The target is a bacterial protein containing a LuxR-type helix-turn-helix domain. Its binding site spans a largely hydrophobic face of the first helix, the proline-rich loop after it, and charged and polar residues farther along the chain.

Target sequence: MSPEIARKVVELFRRNPPPVPLEEALTQQEIHLLRLIAEGCSYQVAGDQLKISINTVRNYIRNIYEKLQVHTKSAAVSKAMRAGLLRL

The starting binder, a 93-residue miniprotein: SLGISALVLYKDGTTESLDGDDLLKILNAIPKELIEEVYEEVKGRMPNISELQLKMIIALLVVAVETGKIKKIIFKYEDENGRLWVWIVNINQ

A model of the two together, with the target as the first chain:
Amino acid sequence: MSPEIARKVVELFRRNPPPVPLEEALTQQEIHLLRLIAEGCSYQVAGDQLKISINTVRNYIRNIYEKLQVHTKSAAVSKAMRAGLLRL
Amino acid sequence: SLGISALVLYKDGTTESLDGDDLLKILNAIPKELIEEVYEEVKGRMPNISELQLKMIIALLVVAVETGKIKKIIFKYEDENGRLWVWIVNINQ
């Protein structure tokens, strides 16, 4: 039991991509979306500018918040600025 | 703080945020021999991570494998130079 668990955990290190610096964790589209939201665009307007659906915008926002480990727009913007991903 | 946190995404769609103190409690609940066995196999695989941080990651991954309820975990850790690192782990890939 313990050797089986150990092997499964070791395999998670092998099959998942390695850690990246926080500033590389967001995609260029995610950064662009975050900039639009930081500038005050609604999700609908941001989607129109990026030529993606509002459902895709919501998915991007979820991914951004997960990667930054934040729960609010202000926290997301602040953390992105400190990481050099965003300049206002 | 211990310079580490995790966001757990469960298969049922719920999430849980764990800080360093939460992760340390989990580490202390896992048999030391299991932690050490995995640690010896994976040490050196992660950039600039401390031994304690890596063992806390291992402990949460043990829980993920044992319970079968976790879909994904997003770890964030701070290295000794203050740089932040993100590791995204899909459990059932």

Every structure here, and every gain, loss or tie in binding, is computed rather than measured. Each variant is built on and compared with the parent sequence, the best design so far. Edited residues always belong to the binder.

Problem. Gln93, at the binder's C-terminus, only grazes target Arg15. Is predicted binding diminished in the Gln93→Leu variant?

Solution. No, it is undiminished. Leucine finds no lasting contact, so this position probably contributes little. The parent sequence stays.

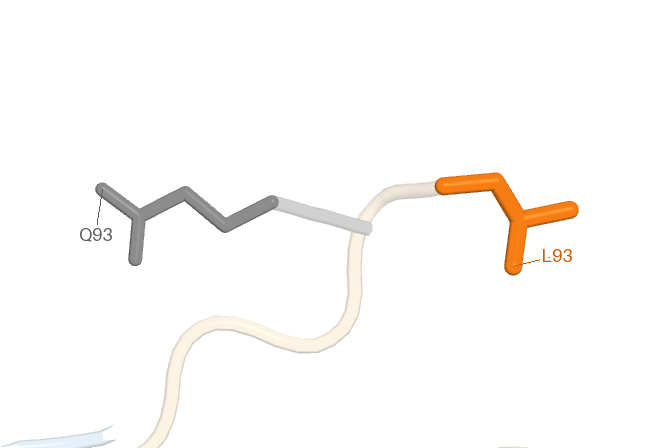
Gln93→Leu, with no target residue near enough to draw; close-ups show old side chains in gray, new ones in orange and target residues in blue. Dashes in these pictures mark polar contacts in a single prediction; some don't hold up in repeat predictions, and the text doesn't count them.

Problem. Leu54, in binder helix 3, rests against target Phe13. Lys76, in strand 3, touches target Gln69 near the like-charged Lys79, and Trp85, in strand 4, covers target Pro19, Val20 and Pro21. Give a verdict on Leu54→Tyr + Lys76→Gln + Trp85→Asp: tighter, looser or the same predicted binding?

Solution. Looser, so the edits are dropped. Tyr54 still meets Phe13, but Gln76 has no steady partner, Asp85 keeps only Pro19, and binder Ser5 loses its hydrogen bond to Gln69. Replacing a broad ring with a small charge on a nonpolar loop is a plausible cause, though it is not tested alone.

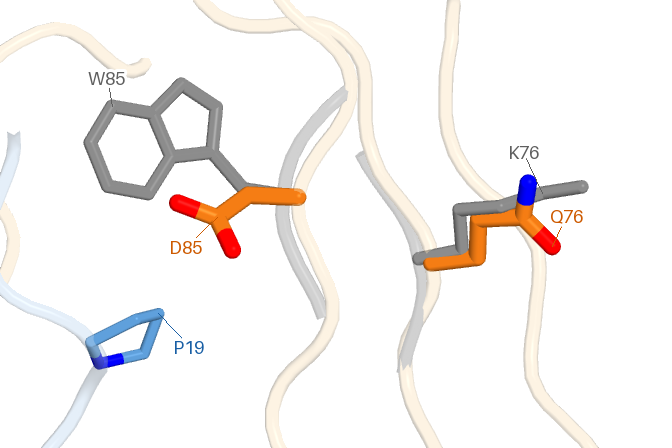
Trp85→Asp and Lys76→Gln, with target Pro19.

Problem. Ser5, in binder strand 1, hydrogen-bonds to target Gln69; Val65, in helix 3, contacts target Lys8 and Val9; and Asn92, in the tail, brushes target Arg15. Does Ser5→Pro + Val65→Thr + Asn92→Asp weaken the modelled interaction?

Solution. No, it is essentially unaffected. Pro5 gives up the hydrogen bond, Thr65 retains only Lys8, and Asp92 still just brushes Arg15. The lost contacts appear dispensable here. The parent sequence stays.

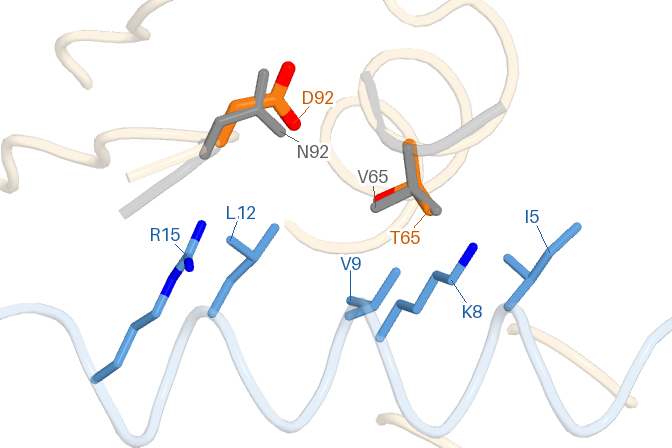
Val65→Thr and Asn92→Asp, with target Lys8, Val9 and Arg15.

Problem. Arg45, in binder helix 2, lies against target Phe13. Is Arg45→Lys a predicted gain-of-affinity substitution?

Solution. No, computed affinity is unchanged, and the edit is not kept. Lysine makes no steady contact, but other binder residues surround Phe13 and may suffice.

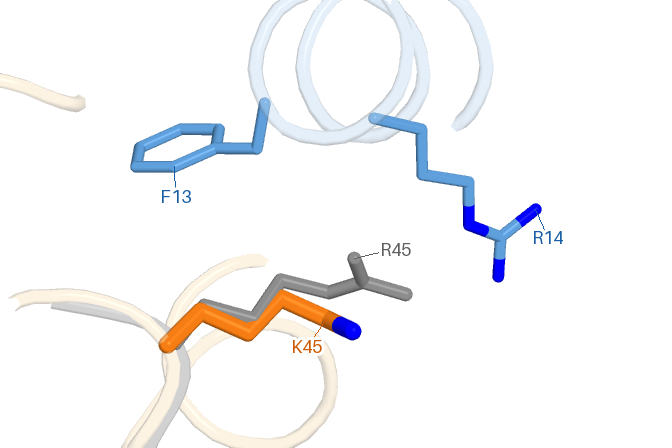
Arg45→Lys, with target Phe13 and Arg14.

Problem. Leu9, in binder strand 1, scarcely reaches target Glu66. Val42, in helix 2, touches target Val10 and Phe13. Trp87, in strand 4, contacts target Phe13, Asn16, Pro18 and Pro19 and hydrogen-bonds to the Pro17 backbone. Is predicted binding diminished by Leu9→Tyr + Val42→Tyr + Trp87→Tyr?

Solution. No, it holds level. Tyr9 gains a hydrogen bond to Glu66, while Tyr42 loses Val10. Tyr87 keeps Phe13 and both prolines but loses Asn16 and the backbone bond. Gains and losses may cancel, and nothing is carried forward.

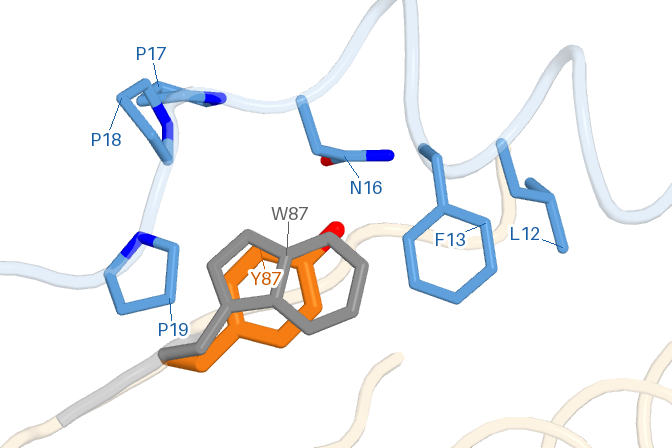
Trp87→Tyr, with target Phe13 and the loop from Asn16 to Pro19.

Problem. Glu37 and Glu41, in binder helix 2, touch target Ala6 and Val10 respectively, and Leu54 touches target Phe13. For Glu37→Arg + Glu41→Arg + Leu54→Ala, is modelled binding tighter, looser or the same?

Solution. The same. Both arginines keep the old contacts, which suggests that these depend on the side chains' carbon stems more than their charge. Ala54 no longer reaches Phe13, at no evident net cost. The parent sequence stays.

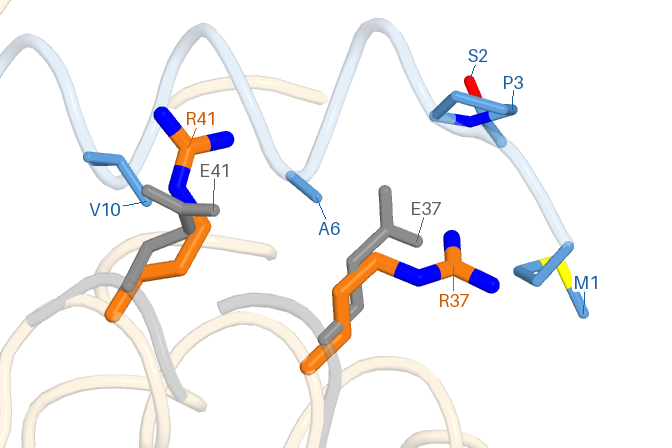
Glu37→Arg and Glu41→Arg, with target Ala6 and Val10.

Problem. Leu84, in binder strand 4, packs against target Leu22, and their backbones are hydrogen-bonded. Does Leu84→Glu weaken the predicted interaction?

Solution. No, the modelled interaction tightens. Glutamate preserves both the backbone bond and the packing, and adds a salt bridge to target Lys79. That charge pair is the likely source of the gain, since it comes without sacrificing what leucine did. This variant becomes the parent sequence.

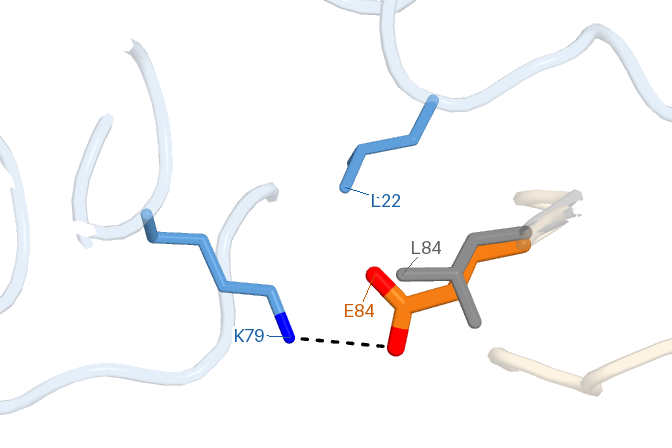
Leu84→Glu, with target Leu22 and Lys79.

Problem. Leu34, in binder helix 2, contacts target Ala6. Is Leu34→Phe expected to raise affinity?

Solution. No, predicted affinity is unchanged. The ring also reaches target Met1 and Ile5, but binder Glu37, Val38 and Val62 lose contact with Ala6, Val9 and Ile5 respectively. The added bulk seems merely to redistribute the packing, and Leu34 stays.

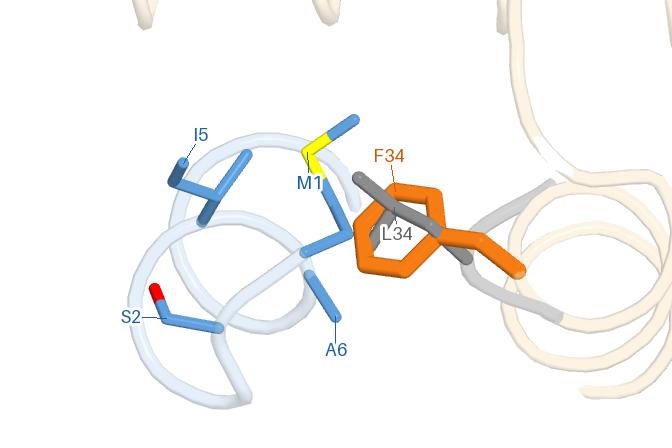
Leu34→Phe, with target Met1, Ile5 and Ala6.

Problem. Lys43, in binder helix 2, has no steady contact with the target. Is computed binding diminished in the Lys43→Arg variant?

Solution. No, it is undiminished. Arginine carries the same charge and also finds no partner, so a tie is unsurprising. Lys43 stays.

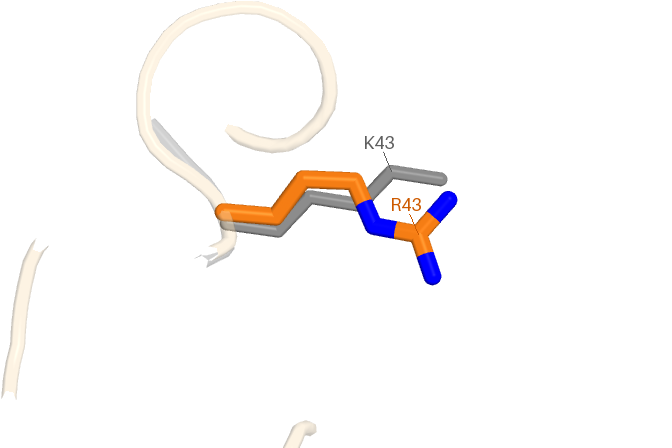
Lys43→Arg, with no target residue close enough to show.

Problem. Val38, in binder helix 2, sits against target Ala6 and Val9. What is the verdict on Val38→Leu: tighter, looser or the same predicted binding?

Solution. The same. Leucine keeps both partners, while binder Leu34 and Glu37 lose Ala6 and Val62 loses Ile5. The larger side chain may nudge its neighbors off the target helix. Val38 stays.

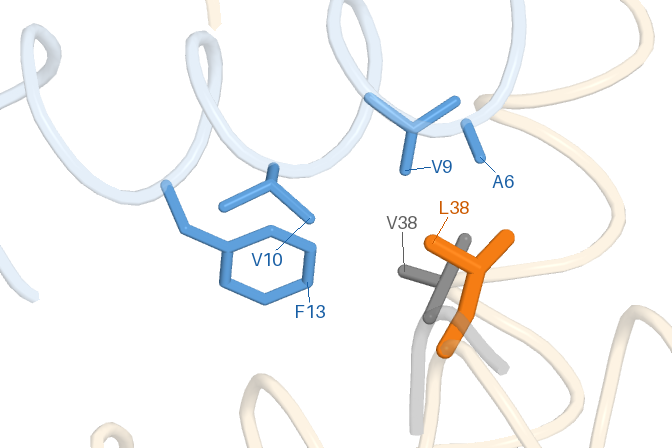
Val38→Leu, with target Ala6, Val9, Val10 and Phe13.

Problem. Binder Glu41 touches target Val10. Does Glu41→Arg on its own weaken the modelled interaction?

Solution. No, it is essentially unaffected. Arginine touches Val10 too, supporting the idea that charge matters little here. The edit is not kept.

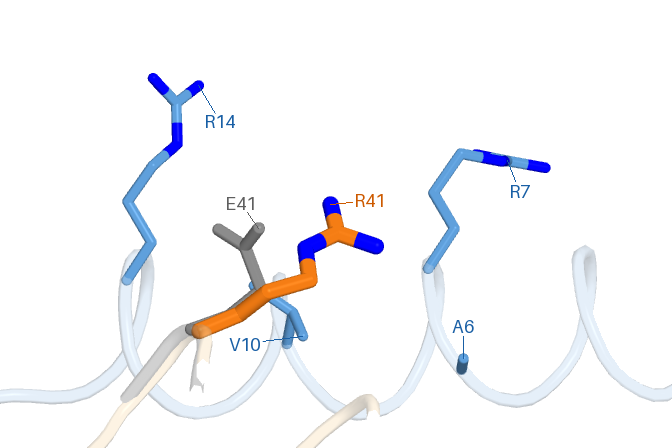
Glu41→Arg, with target Arg7, Val10 and Arg14.

Problem. Binder Glu41 touches target Val10, Lys76 meets target Gln69 close to Lys79, and Asn90, in strand 4, makes a backbone hydrogen bond with target Asn16. Does Glu41→Arg + Lys76→Leu + Asn90→Asp bring a predicted gain in affinity?

Solution. No, computed affinity is unchanged. The contacts with Val10, Gln69 and Asn16 all persist. Leu76 removes a positive charge from beside Lys79, but no net benefit shows in this combination. The parent sequence stays.

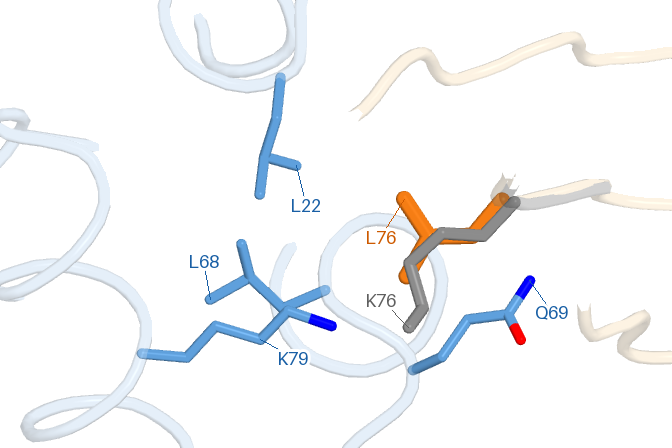
Lys76→Leu, with target Leu22, Gln69 and Lys79.

Problem. In binder strand 1, Leu7 packs against target Glu66 and Leu9 only skims it. Lys76 still meets target Gln69 near Lys79. Is predicted binding diminished by Leu7→Lys + Leu9→Phe + Lys76→Leu?

Solution. No, it is enhanced, and this variant becomes the parent sequence. Lys7 and Phe9 both pack against Glu66, and Leu76 keeps Gln69, although binder Ile74 loses Glu66 and Val89 loses target Leu12. Better coverage of Glu66, a positive charge near it and less repulsion from Lys79 could all help, but Lys7 shows no salt bridge. No edit can take sole credit, and Leu76 has already appeared in a tie.

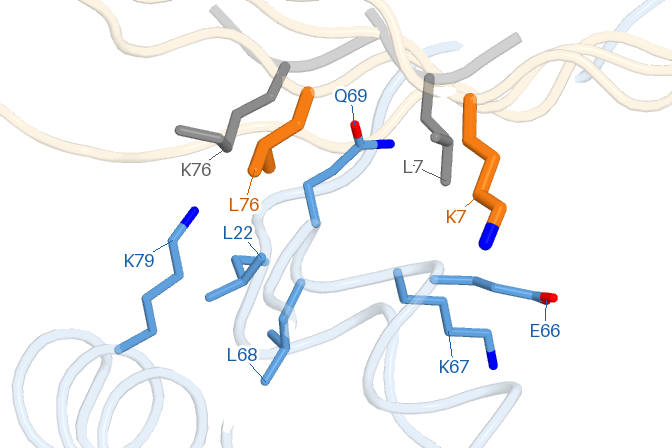
Lys76→Leu and Leu7→Lys, with target Glu66, Gln69 and Lys79.

Problem. Binder Leu76 now rests on target Gln69. Give a verdict on Leu76→Phe: tighter, looser or the same modelled binding?

Solution. Looser. The ring adds contact with target Lys67, but binder Ile74 loses its backbone hydrogen bond to Gln69, and Lys7 comes away from Glu66. Phenylalanine is probably too bulky to let these strands sit close to the target. Leu76 stays.

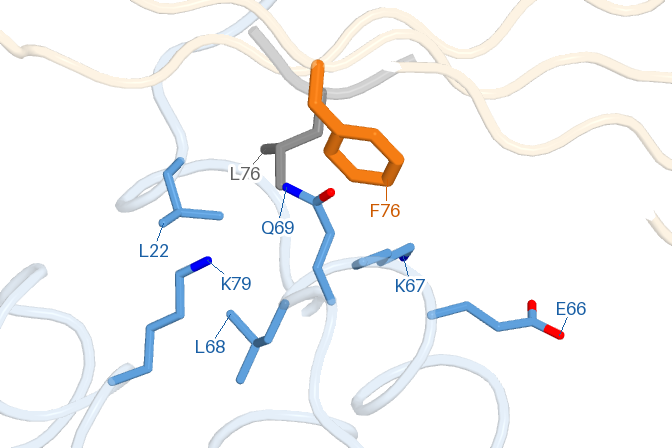
Leu76→Phe, with target Glu66, Lys67 and Gln69.

Problem. Binder Glu41 still contacts target Val10 in the updated parent sequence. Does Glu41→Arg weaken the predicted interaction in this background?

Solution. No, it is essentially unaffected. The Val10 contact again survives the charge reversal, and Glu41 stays.

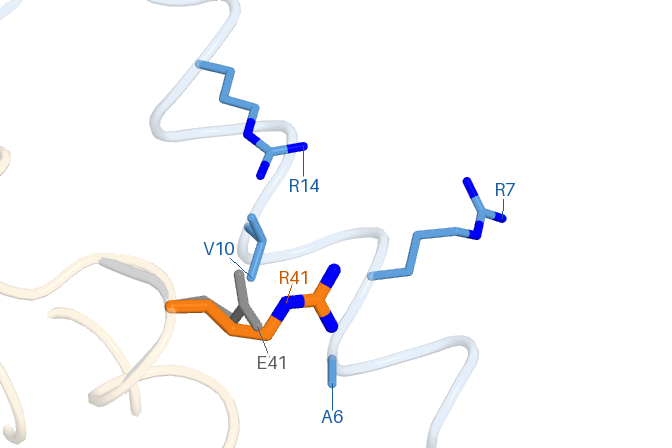
Glu41→Arg in the updated parent sequence, with target Arg7, Val10 and Arg14.

Problem. Binder Glu41 touches target Val10, Lys43 has no regular partner, and Asn90 has its backbone bond with target Asn16. Is Glu41→Arg + Lys43→Arg + Asn90→Asp predicted to improve affinity?

Solution. No, computed affinity is unchanged. Arg41 keeps Val10 but sits near the like-charged target Arg14, and Arg43 remains unengaged. Asp90 keeps the hydrogen bond, as might be expected of a backbone interaction. The parent sequence stays.

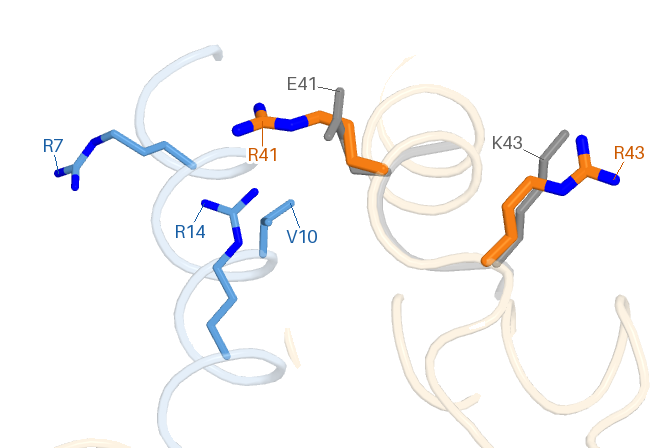
Glu41→Arg and Lys43→Arg, with target Arg7, Val10 and Arg14.

Problem. Binder Glu37 lies against target Ala6. Is modelled binding diminished in the Glu37→Tyr variant?

Solution. No, it is undiminished. Tyrosine keeps Ala6, and both it and binder Leu34 now reach target Met1. Chain ends are often mobile, which may explain why this contact earns nothing. Glu37 stays.

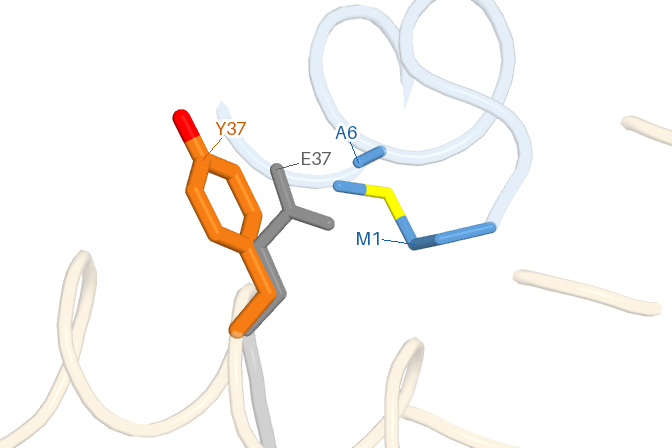
Glu37→Tyr, with target Met1 and Ala6.

Problem. In binder helix 3, Leu54 contacts target Phe13 and Val62 contacts target Ile5. Glu84 holds target Leu22 and, in this parent sequence, forms salt bridges with target Lys79 and Arg82. With Leu54→Lys + Val62→Ala + Glu84→Val, is predicted binding tighter, looser or the same?

Solution. Looser, and the edits are dropped. Lys54 leaves Phe13, Ala62 only grazes Ile5 and Val9, and Val84 keeps Leu22 but forms no salt bridges. Losing the acid probably matters, given its earlier benefit alone, though the thinner hydrophobic packing may contribute.

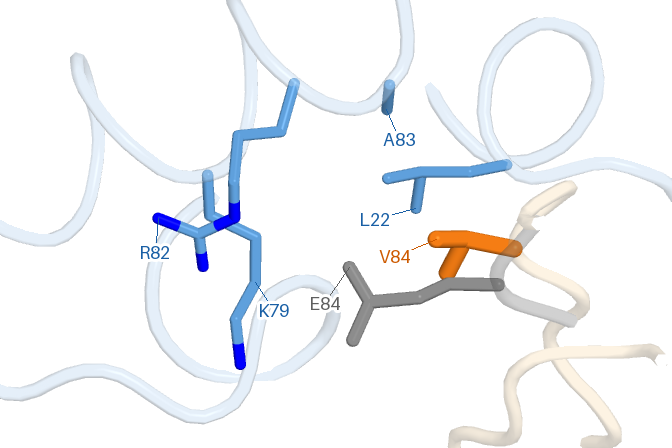
Glu84→Val, with target Leu22, Lys79 and Arg82.

The best design overall carries Leu7→Lys + Leu9→Phe + Lys76→Leu + Leu84→Glu. It is predicted to bind far better than the starting binder, and its interface is modelled with confidence.

Final sequence: SLGISAKVFYKDGTTESLDGDDLLKILNAIPKELIEEVYEEVKGRMPNISELQLKMIIALLVVAVETGKIKKIIFLYEDENGREWVWIVNINQ

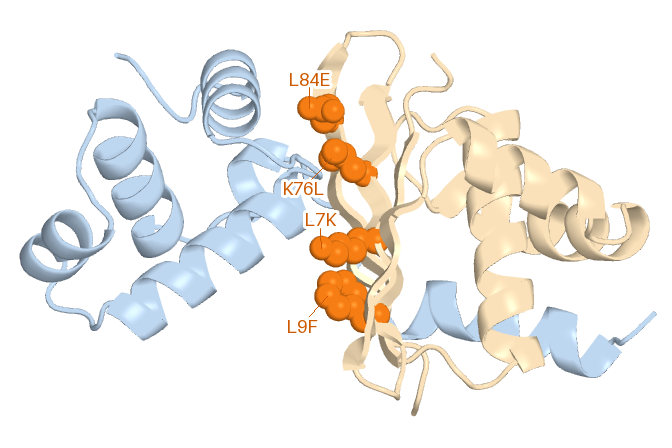
The final complex, with the target in pale blue, the binder in pale orange and the side chains that differ from the start as orange spheres.

For this target, the predictions favor a hydrophobic core with suitable charges at its edge. Binder Val38, Val42, Ile58, Leu61 and Val62 cover the target helix from Ile5 to Phe13. Strand 4 makes backbone hydrogen bonds with target Val20 and Leu22, while the rings of Trp85 and Trp87 cover the proline-rich loop, with tyrosine tolerated at 87 in one combination. The clearest preference is for glutamate at binder position 84, facing target Lys79 and Arg82. Binder Lys7, Phe9 and Leu76 are favored as a set around target Glu66 and Gln69.

The predictions argue against phenylalanine at binder position 76 and, less certainly because other edits came with them, against aspartate at 85 or valine at 84. They show no reward for extra bulk at 34, 37 or 38, for reversing the charge at 41, or for the edits tried at 43 and 93.